An antibody Fv against an Actinomycetota HSP90-like ATPase domain

An arginine on a β-strand marked one end of the binding site on the target, a histidine kinase/HSP90-like ATPase domain-containing protein from Actinomycetota. The strand continued through isoleucines and serines to a proline, and a nearby helix added acidic and hydrophobic side chains. All structures and effects described here were computed, not measured by experiment.

Target sequence: MTGADQQDTITLRLPPSRAFADLSRVGLAALLRIHRIDPGDIGDLATSVHEIAREMTGGGSEVVVEFRITDTEIVVDLTGDGRTIRISSPRA

Starting design: VH: QVQLVQSGAEVKKPGASVKVSCKAFGYISLVHDSHWVRQAPGQGLEWVGWIKPDNGETNYAQKFQGRVTMTRDTSISTAYMELSRLRSDDTAVYYCARQKWIGSAFDIWGQGTMVTVSS VL: DIQMTQSPSSVSASVGDRVTIACRASESVFNLLNWYQQRPGKAPQLLIYAASKLQSGVPSRFSGSGSGTDFTLTINSLQPEDFATYYCQQTAEDPYTFGGGTKLEIK

Co-folded model of the target and the binder:
Amino acid sequence: MTGADQQDTITLRLPPSRAFADLSRVGLAALLRIHRIDPGDIGDLATSVHEIAREMTGGGSEVVVEFRITDTEIVVDLTGDGRTIRISSPRA
Amino acid sequence: QVQLVQSGAEVKKPGASVKVSCKAFGYISLVHDSHWVRQAPGQGLEWVGWIKPDNGETNYAQKFQGRVTMTRDTSISTAYMELSRLRSDDTAVYYCARQKWIGSAFDIWGQGTMVTVSS
Amino acid sequence: DIQMTQSPSSVSASVGDRVTIACRASESVFNLLNWYQQRPGKAPQLLIYAASKLQSGVPSRFSGSGSGTDFTLTINSLQPEDFATYYCQQTAEDPYTFGGGTKLEIK
Repeated sequence: MTGADQQDTITLRLPPSRAFADLSRVGLAALLRIHRIDPGDIGDLATSVHEIAREMTGGGSEVVVEFRITDTEIVVDLTGDGRTIRISSPRA
Repeated sequence: QVQLVQSGAEVKKPGASVKVSCKAFGYISLVHDSHWVRQAPGQGLEWVGWIKPDNGETNYAQKFQGRVTMTRDTSISTAYMELSRLRSDDTAVYYCARQKWIGSAFDIWGQGTMVTVSS
Repeated sequence: DIQMTQSPSSVSASVGDRVTIACRASESVFNLLNWYQQRPGKAPQLLIYAASKLQSGVPSRFSGSGSGTDFTLTINSLQPEDFATYYCQQTAEDPYTFGGGTKLEIK
């Protein structure tokens, strides 16, 4: 990991309610716009982020969503109930 | 179009090693993870591990830890899998496959390399 | 490790039939569940990704459903080229694991 990876890290902490799950998708969309990344290049990554967040926020614990955007990739780590699921895509 | 082309069939004796290559053709990003999957005759698919082509980081299934080594040569768009201390139950077709992003499916597969281990 | 259990292990069917194949994960894999078709002597080919999304070029008679631990591949109006082995796969956590396969044979 480079120091640049740490500078690009954005963290959302979601209450354990499905009402908040879509914030993970909204947050991802906003970061893509800021970095001028074409959403078509990451296709169904955003759908999978939403579906994971939706299930995790239905559990009993806070869901932590960490977005990390580097020069070469977009990484999303979702942590709920002690599990962390990583989804990432290269950025062209 | 993108395709993965693997090296040819190998016949080995127990205790030997085998190294299988997987070369990418067409437009392919070298940042996509390369996975290896094997299939013994008449059996299902078994994940062996992955290598990140950009930095060479690897992760192996526990069953193969200590016997498998994955490497790559980015200058020729080629990934390698070496399996050592071969046993007869290592006889299988070995596939390389591309994962477009972490969490995604394997969308492109090599044609497979038959490795036969017999005395 | 997440175990993937497929059922049935084989099925015999006729052209035009509807076939359903089940896949169960030992713990939630969310929607990170993929389906592959493997014809005899060939490499696997991706059919369905993210539980329900059709890979480009895959006929619409294939569909996938489910999330969490229980998933289904459905083939409507079976065609001669569909007689193959089908595998589910989870990509939620290392090691990525496959189901045991379902062999679809012509009756």

H: and L: mark the binder's heavy and light chains, and target residues have no prefix. Numbering is sequential along each chain and follows no antibody scheme.

In the starting design, L:Glu27 and L:Glu93 formed salt bridges with that arginine, Arg83. L:Phe30 lay across helix and strand, while H:Trp101 and H:Ile102 met the strand around Ser88. Each variant was built on and compared with the best design so far, called the parent.

The first variant carried H:Ile102His, and predicted binding improved. At this CDR-H3 position, isoleucine had rested against Arg86 and Ser88 and made a backbone-to-backbone hydrogen bond with Ser88. Histidine kept the Ser88 contacts but let go of Arg86. Elsewhere, H:Lys52 gained a salt bridge with Glu73 and H:Trp101 reached Ser48, suggesting that the benefit lay in how the loops settled. This variant became the parent.

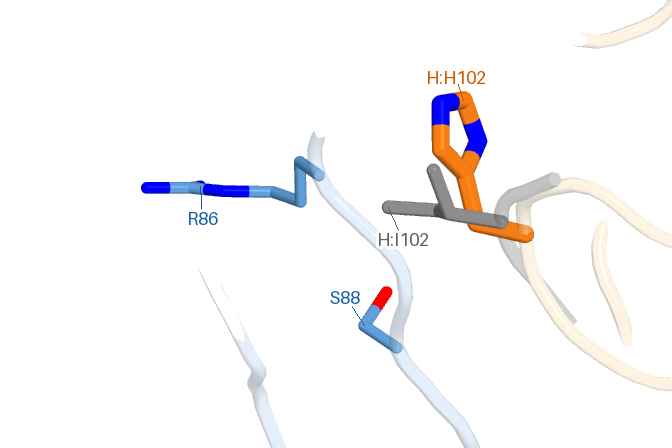
H:Ile102His beside Arg86 and Ser88, with the old side chain gray, the new one orange and target residues blue. These views use one predicted model apiece and draw its polar contacts as dashes; some don't hold up in repeat predictions, and the text doesn't count them.

Engineered into the parent, H:Ser34Ala, H:Asn55Thr and H:His102Ile greatly loosened modelled binding. The first two positions made no lasting target contact before or after. The restored isoleucine lay along Arg86, Ile87 and Ser88, but the Glu73 salt bridge disappeared and H:Trp101 left Ser48 and Ile87. The reversion probably contributed, though the contacts did not explain so large a loss.

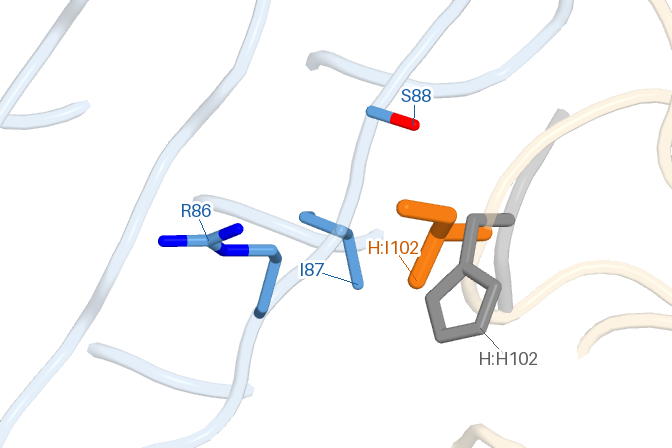
H:His102Ile beside Arg86, Ile87 and Ser88.

Carrying H:Trp101Tyr, H:His102Ile and L:Asn31Arg, the binder was predicted to bind less well. Tryptophan had stretched from Asp44, Leu45 and Ser48 to Ile87 and Ser89, whereas tyrosine touched only Ser88, Ser89 and Pro90. L:Arg31 lay against Glu51 as asparagine had, and isoleucine returned to Arg86, with the Glu73 bridge again missing. The smaller ring may have been unable to span helix and strand, but its effect was not isolated.

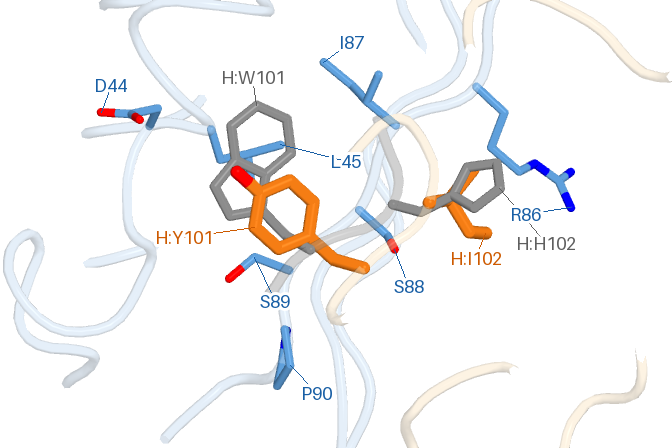
H:Trp101Tyr and H:His102Ile with Asp44, Leu45 and the strand from Arg86 to Pro90.

Per the model, L:Glu93Met probably impaired recognition of the target. The CDR-L3 glutamate had paired with Arg83 and leaned on Ile85, and methionine only grazed them. A neutral, hydrophobic side chain apparently could not make up for the lost salt bridge.

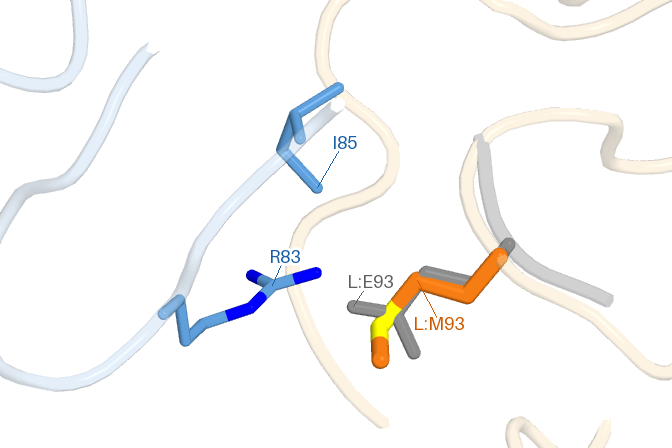
L:Glu93Met beside Arg83 and Ile85.

With H:Val31Asn in place, computed binding fell. Asparagine in CDR-H1 made fuller contact with Pro90 than valine had, but the Glu73 bridge broke and H:Trp101 lost Asp44 and Ser48. These more distant losses seemed to outweigh the local gain.

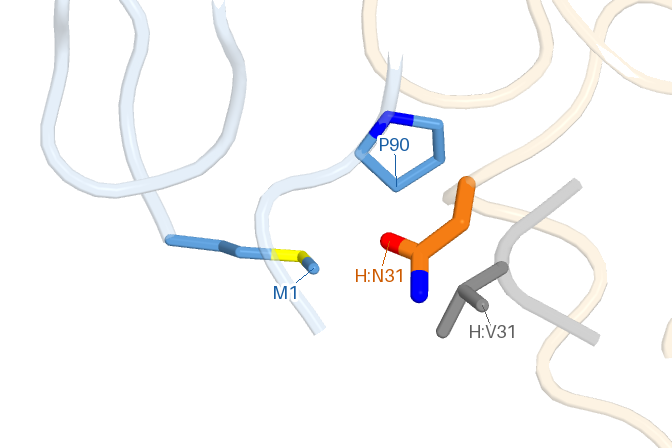
H:Val31Asn with Pro90 and Met1.

The next substitution was H:Gly103Thr, and predicted binding deteriorated sharply. Glycine had only brushed Ile87, and threonine did little more at Arg86 and Ile87. However, H:Trp101 lost Ser48, L:Leu32 lost Ile87 and L:Glu93 lost Ile85. A branched side chain may have crowded the junction of the two chains or restricted the shape of CDR-H3.

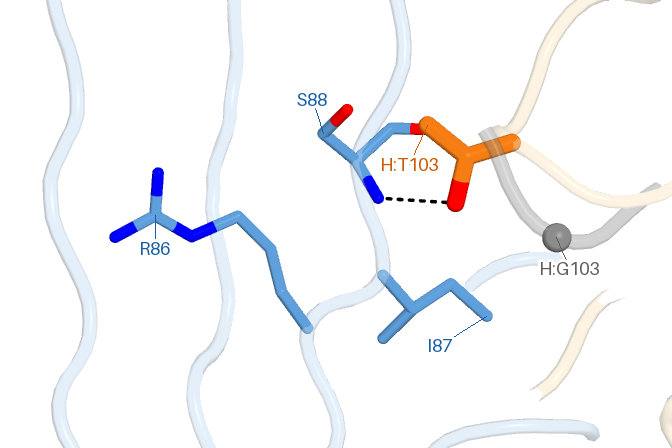
H:Gly103Thr near Arg86, Ile87 and Ser88.

Introduced into the parent, L:Tyr49Phe left modelled binding about the same. This framework tyrosine had both touched Asp44 and hydrogen-bonded to it. Phenylalanine kept the ring contact without the bond, so the hydroxyl appeared to add little. The parent was retained.

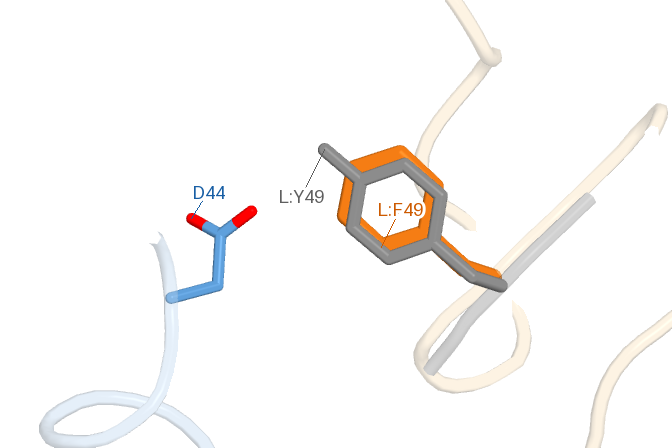
L:Tyr49Phe beside Asp44.

Carrying H:Lys52Thr, L:Phe30Ile and L:Tyr49Leu, the binder was severely impaired in predicted binding. In the parent, these positions had supplied the Glu73 bridge, an aromatic ring against Ile52, Glu55, Met56, Arg83 and Ile85, and contact with Asp44. The variant could not be placed reliably on the target, so its contacts were unknown, and no single substitution could be blamed.

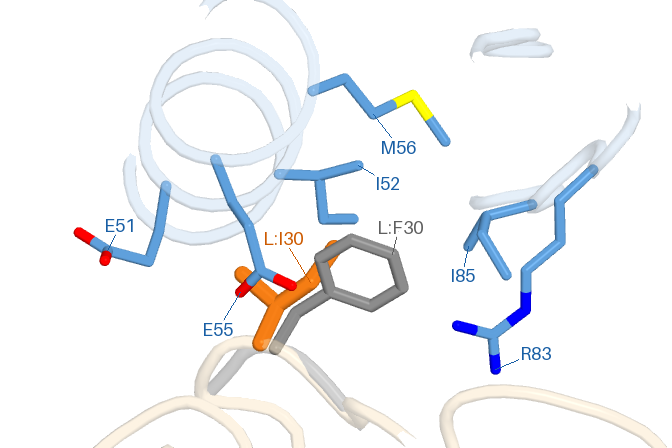
L:Phe30Ile, overlaid on the parent's pose, with Glu51, Ile52, Glu55, Met56, Arg83 and Ile85.

According to the model, L:Ser28Asp probably weakened recognition by a wide margin. The CDR-L1 backbone still bonded to Arg83, but the serine's hydrogen bond to Glu55 was gone, as was the neighbouring salt bridge from L:Glu27 to Arg83. Repulsion between the new carboxylate and Glu55 was a likely cause.

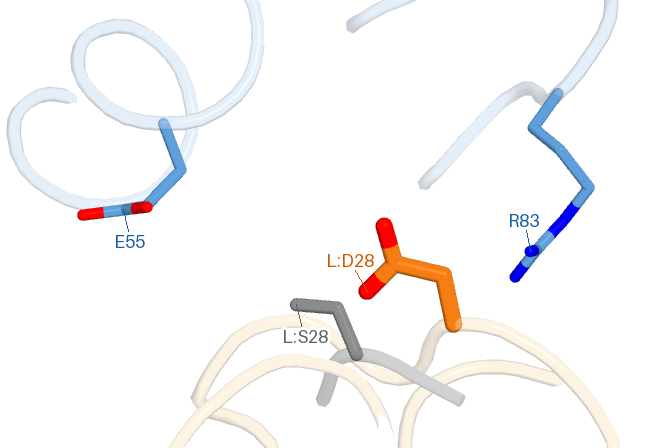
L:Ser28Asp with Glu55 and Arg83.

With H:Leu30Ile, H:Asp54Lys and H:His102Ile in place, expected binding dropped. H:Ile30 stayed off the target and H:Lys54 only skimmed Thr72, like the residues they replaced. H:Ile102 regained Arg86, while the Glu73 bridge and the H:Trp101 contacts with Ser48 and Ile87 vanished. The recurring pattern suggested the reversion as a cause, without clearing the other substitutions.

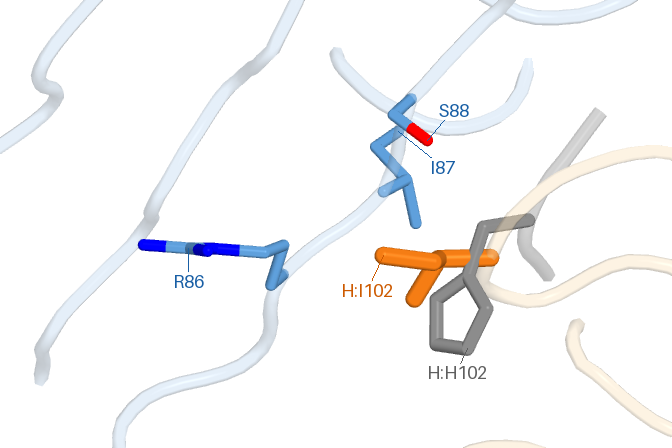
H:His102Ile along Arg86, Ile87 and Ser88.

For H:Lys52Gln, computed binding deteriorated relative to the parent. The CDR-H2 lysine had paired with Glu73, whereas glutamine found no stable partner. Made alone, this substitution supported the idea that the charge pair itself was useful.

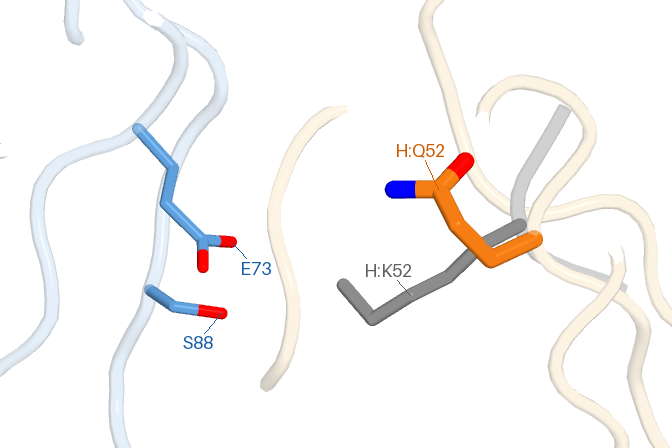
H:Lys52Gln with Glu73 and Ser88.

Engineered in together, H:Asp33Tyr, H:Asp54Lys and L:Asn31Lys tightened predicted binding. H:Asp33 had made no consistent contact, but tyrosine hydrogen-bonded to Ser88 and lay against Pro90. H:Lys54 now rested on Thr72 and bonded to the Arg91 backbone, while L:Lys31 kept the contact with Glu51. H:His102 also gained a bond to the Arg86 backbone, and L:Tyr49 left Asp44. The tyrosine's reach and a more positive charge near the target's acids may both have helped. All three substitutions passed into the new parent.

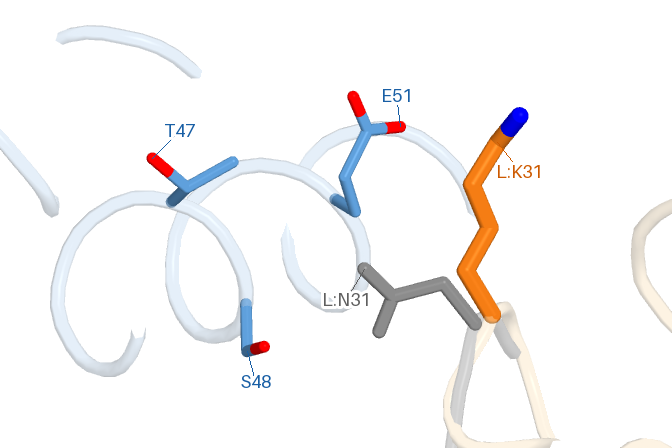
L:Asn31Lys near Thr47, Ser48 and Glu51.

Carrying H:His32Asn, the binder was essentially unchanged in modelled binding. Both side chains merely brushed Pro90, and the loss of the H:Val31 contact with that proline had little apparent cost. The substitution was not kept.

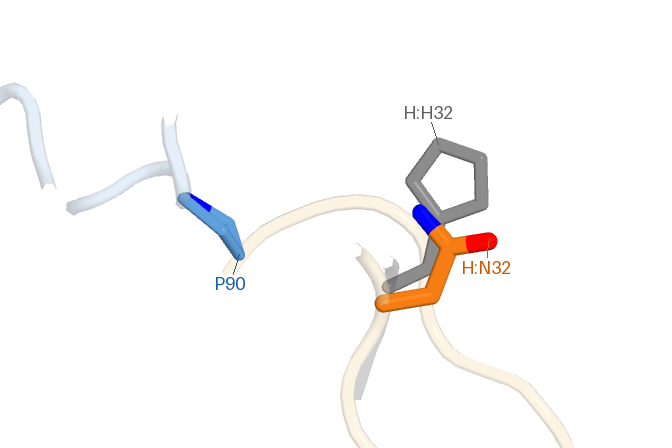
H:His32Asn near Pro90.

Per the model, H:Ala105Gly probably enhanced recognition. Neither residue held a contact with the target, so the effect was presumably indirect, perhaps through extra room or flexibility in CDR-H3. H:Tyr33 gained a hydrogen bond to Glu73 and contact with Ser89, and H:Lys52 settled against Glu73, although L:Lys53 lost its salt bridge with Asp44. This variant became the parent.

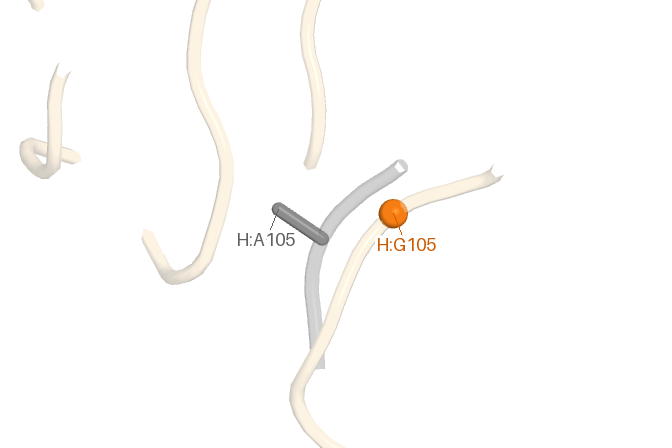
H:Ala105Gly, with no target residue close enough to be drawn.

With H:Asn55Ser, L:Phe30Met and L:Glu93Gln in place, predicted binding fell. Methionine kept Glu55 and Met56 but missed Ile52 and Ile85, which the phenyl ring had covered. Glutamine gave up the Arg83 bridge and the Ile85 contact, and H:Ser55 was as marginal at Thr72 as asparagine had been. Either light-chain change could plausibly have caused the decline.

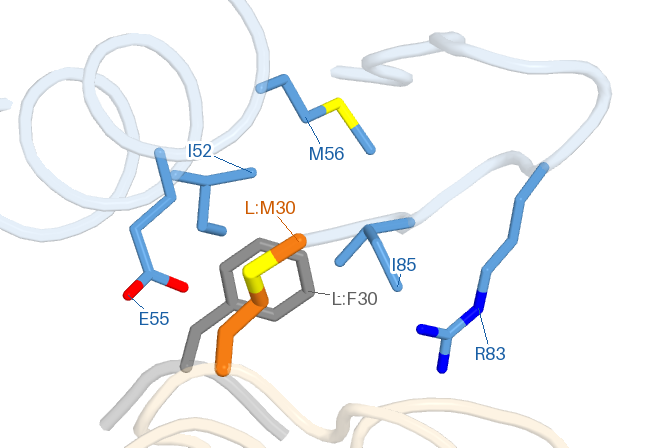
L:Phe30Met with Ile52, Glu55, Met56, Arg83 and Ile85.

For the combination of H:Tyr33Leu, H:Trp101Arg and L:Glu93Tyr, computed binding deteriorated greatly. Leucine kept none of the tyrosine's contacts. Arginine lay along Ser88 to Pro90 and bonded to the Ser88 backbone, but abandoned Gly43, Asp44, Leu45, Ser48 and Ile87. L:Tyr93 covered Arg83 to Ile85 without a salt bridge. A new pairing of H:Glu57 with Arg86 evidently did not offset these losses, whose separate shares were unknown.

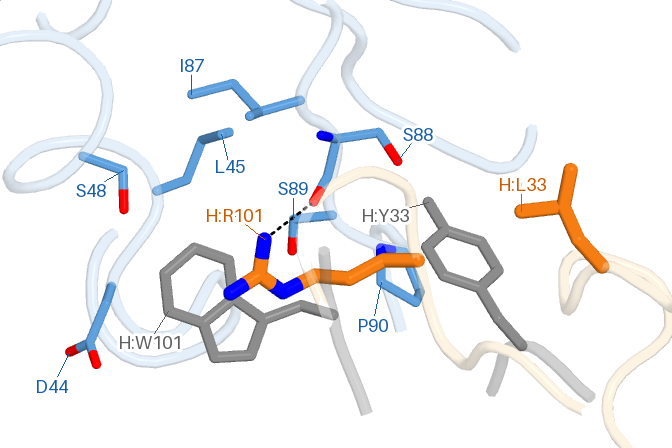
H:Trp101Arg and H:Tyr33Leu with Asp44, Leu45, Ser48 and the strand from Ile87 to Pro90.

Introduced into the parent, H:Tyr33His loosened modelled binding. Tyrosine had hydrogen-bonded to Glu73 and Ser88 and lain along Ser88, Ser89 and Pro90, whereas histidine scarcely reached Ser88. The bridge from L:Lys53 to Asp44 returned, but the shorter side chain seemed unable to do the tyrosine's job. The parent was retained.

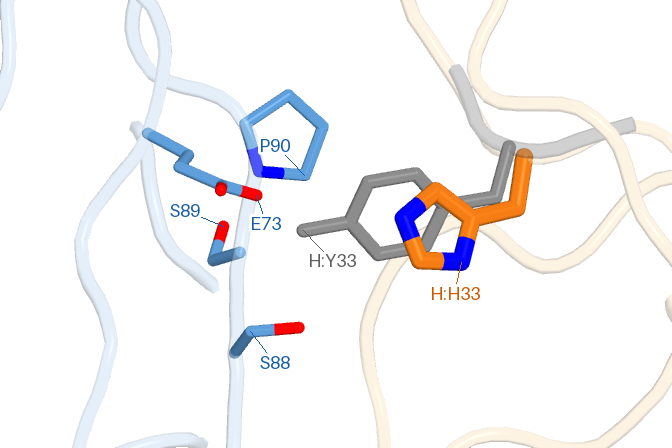
H:Tyr33His with Glu73, Ser88, Ser89 and Pro90.

The best design overall carried H:Asp33Tyr, H:Asp54Lys, H:Ile102His, H:Ala105Gly and L:Asn31Lys. It was predicted to bind far better than the starting design, and its interface was modelled with confidence.

Final design: VH: QVQLVQSGAEVKKPGASVKVSCKAFGYISLVHYSHWVRQAPGQGLEWVGWIKPKNGETNYAQKFQGRVTMTRDTSISTAYMELSRLRSDDTAVYYCARQKWHGSGFDIWGQGTMVTVSS VL: DIQMTQSPSSVSASVGDRVTIACRASESVFKLLNWYQQRPGKAPQLLIYAASKLQSGVPSRFSGSGSGTDFTLTINSLQPEDFATYYCQQTAEDPYTFGGGTKLEIK

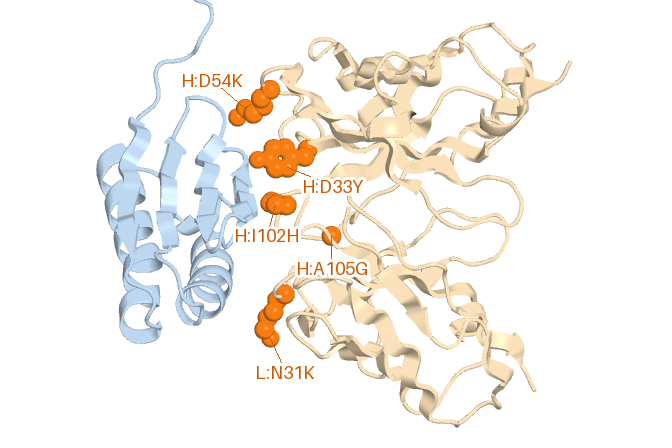
The final complex, with the target pale blue, the binder pale orange and side chains that differ from the start as orange spheres.

The predictions favored a binder that followed the strand from Arg83 to Pro90 and also reached the helix. Large aromatics covered this surface: L:Phe30 over Ile52, Met56 and Ile85, H:Trp101 between Leu45 and the strand, and H:Tyr33 on Pro90 with hydrogen bonds to Glu73 and Ser88. Of these, only the tyrosine was tested alone. CDR-H3 did best with H:His102 paired to the strand backbone, followed by H:Gly103 and H:Gly105.

The favored polar pattern placed the acids L:Glu27 and L:Glu93 at Arg83, the base H:Lys52 at Glu73 and the neutral donor L:Ser28 at Glu55. H:Lys54 and L:Lys31 were supported only as part of a group, while H:His32 and the L:Tyr49 hydroxyl appeared replaceable. The predictions argued against putting an acid beside Glu55, neutralizing L:Glu93 or H:Lys52, replacing H:Val31 with asparagine, swapping out the central aromatics, or adding bulk at the CDR-H3 glycines.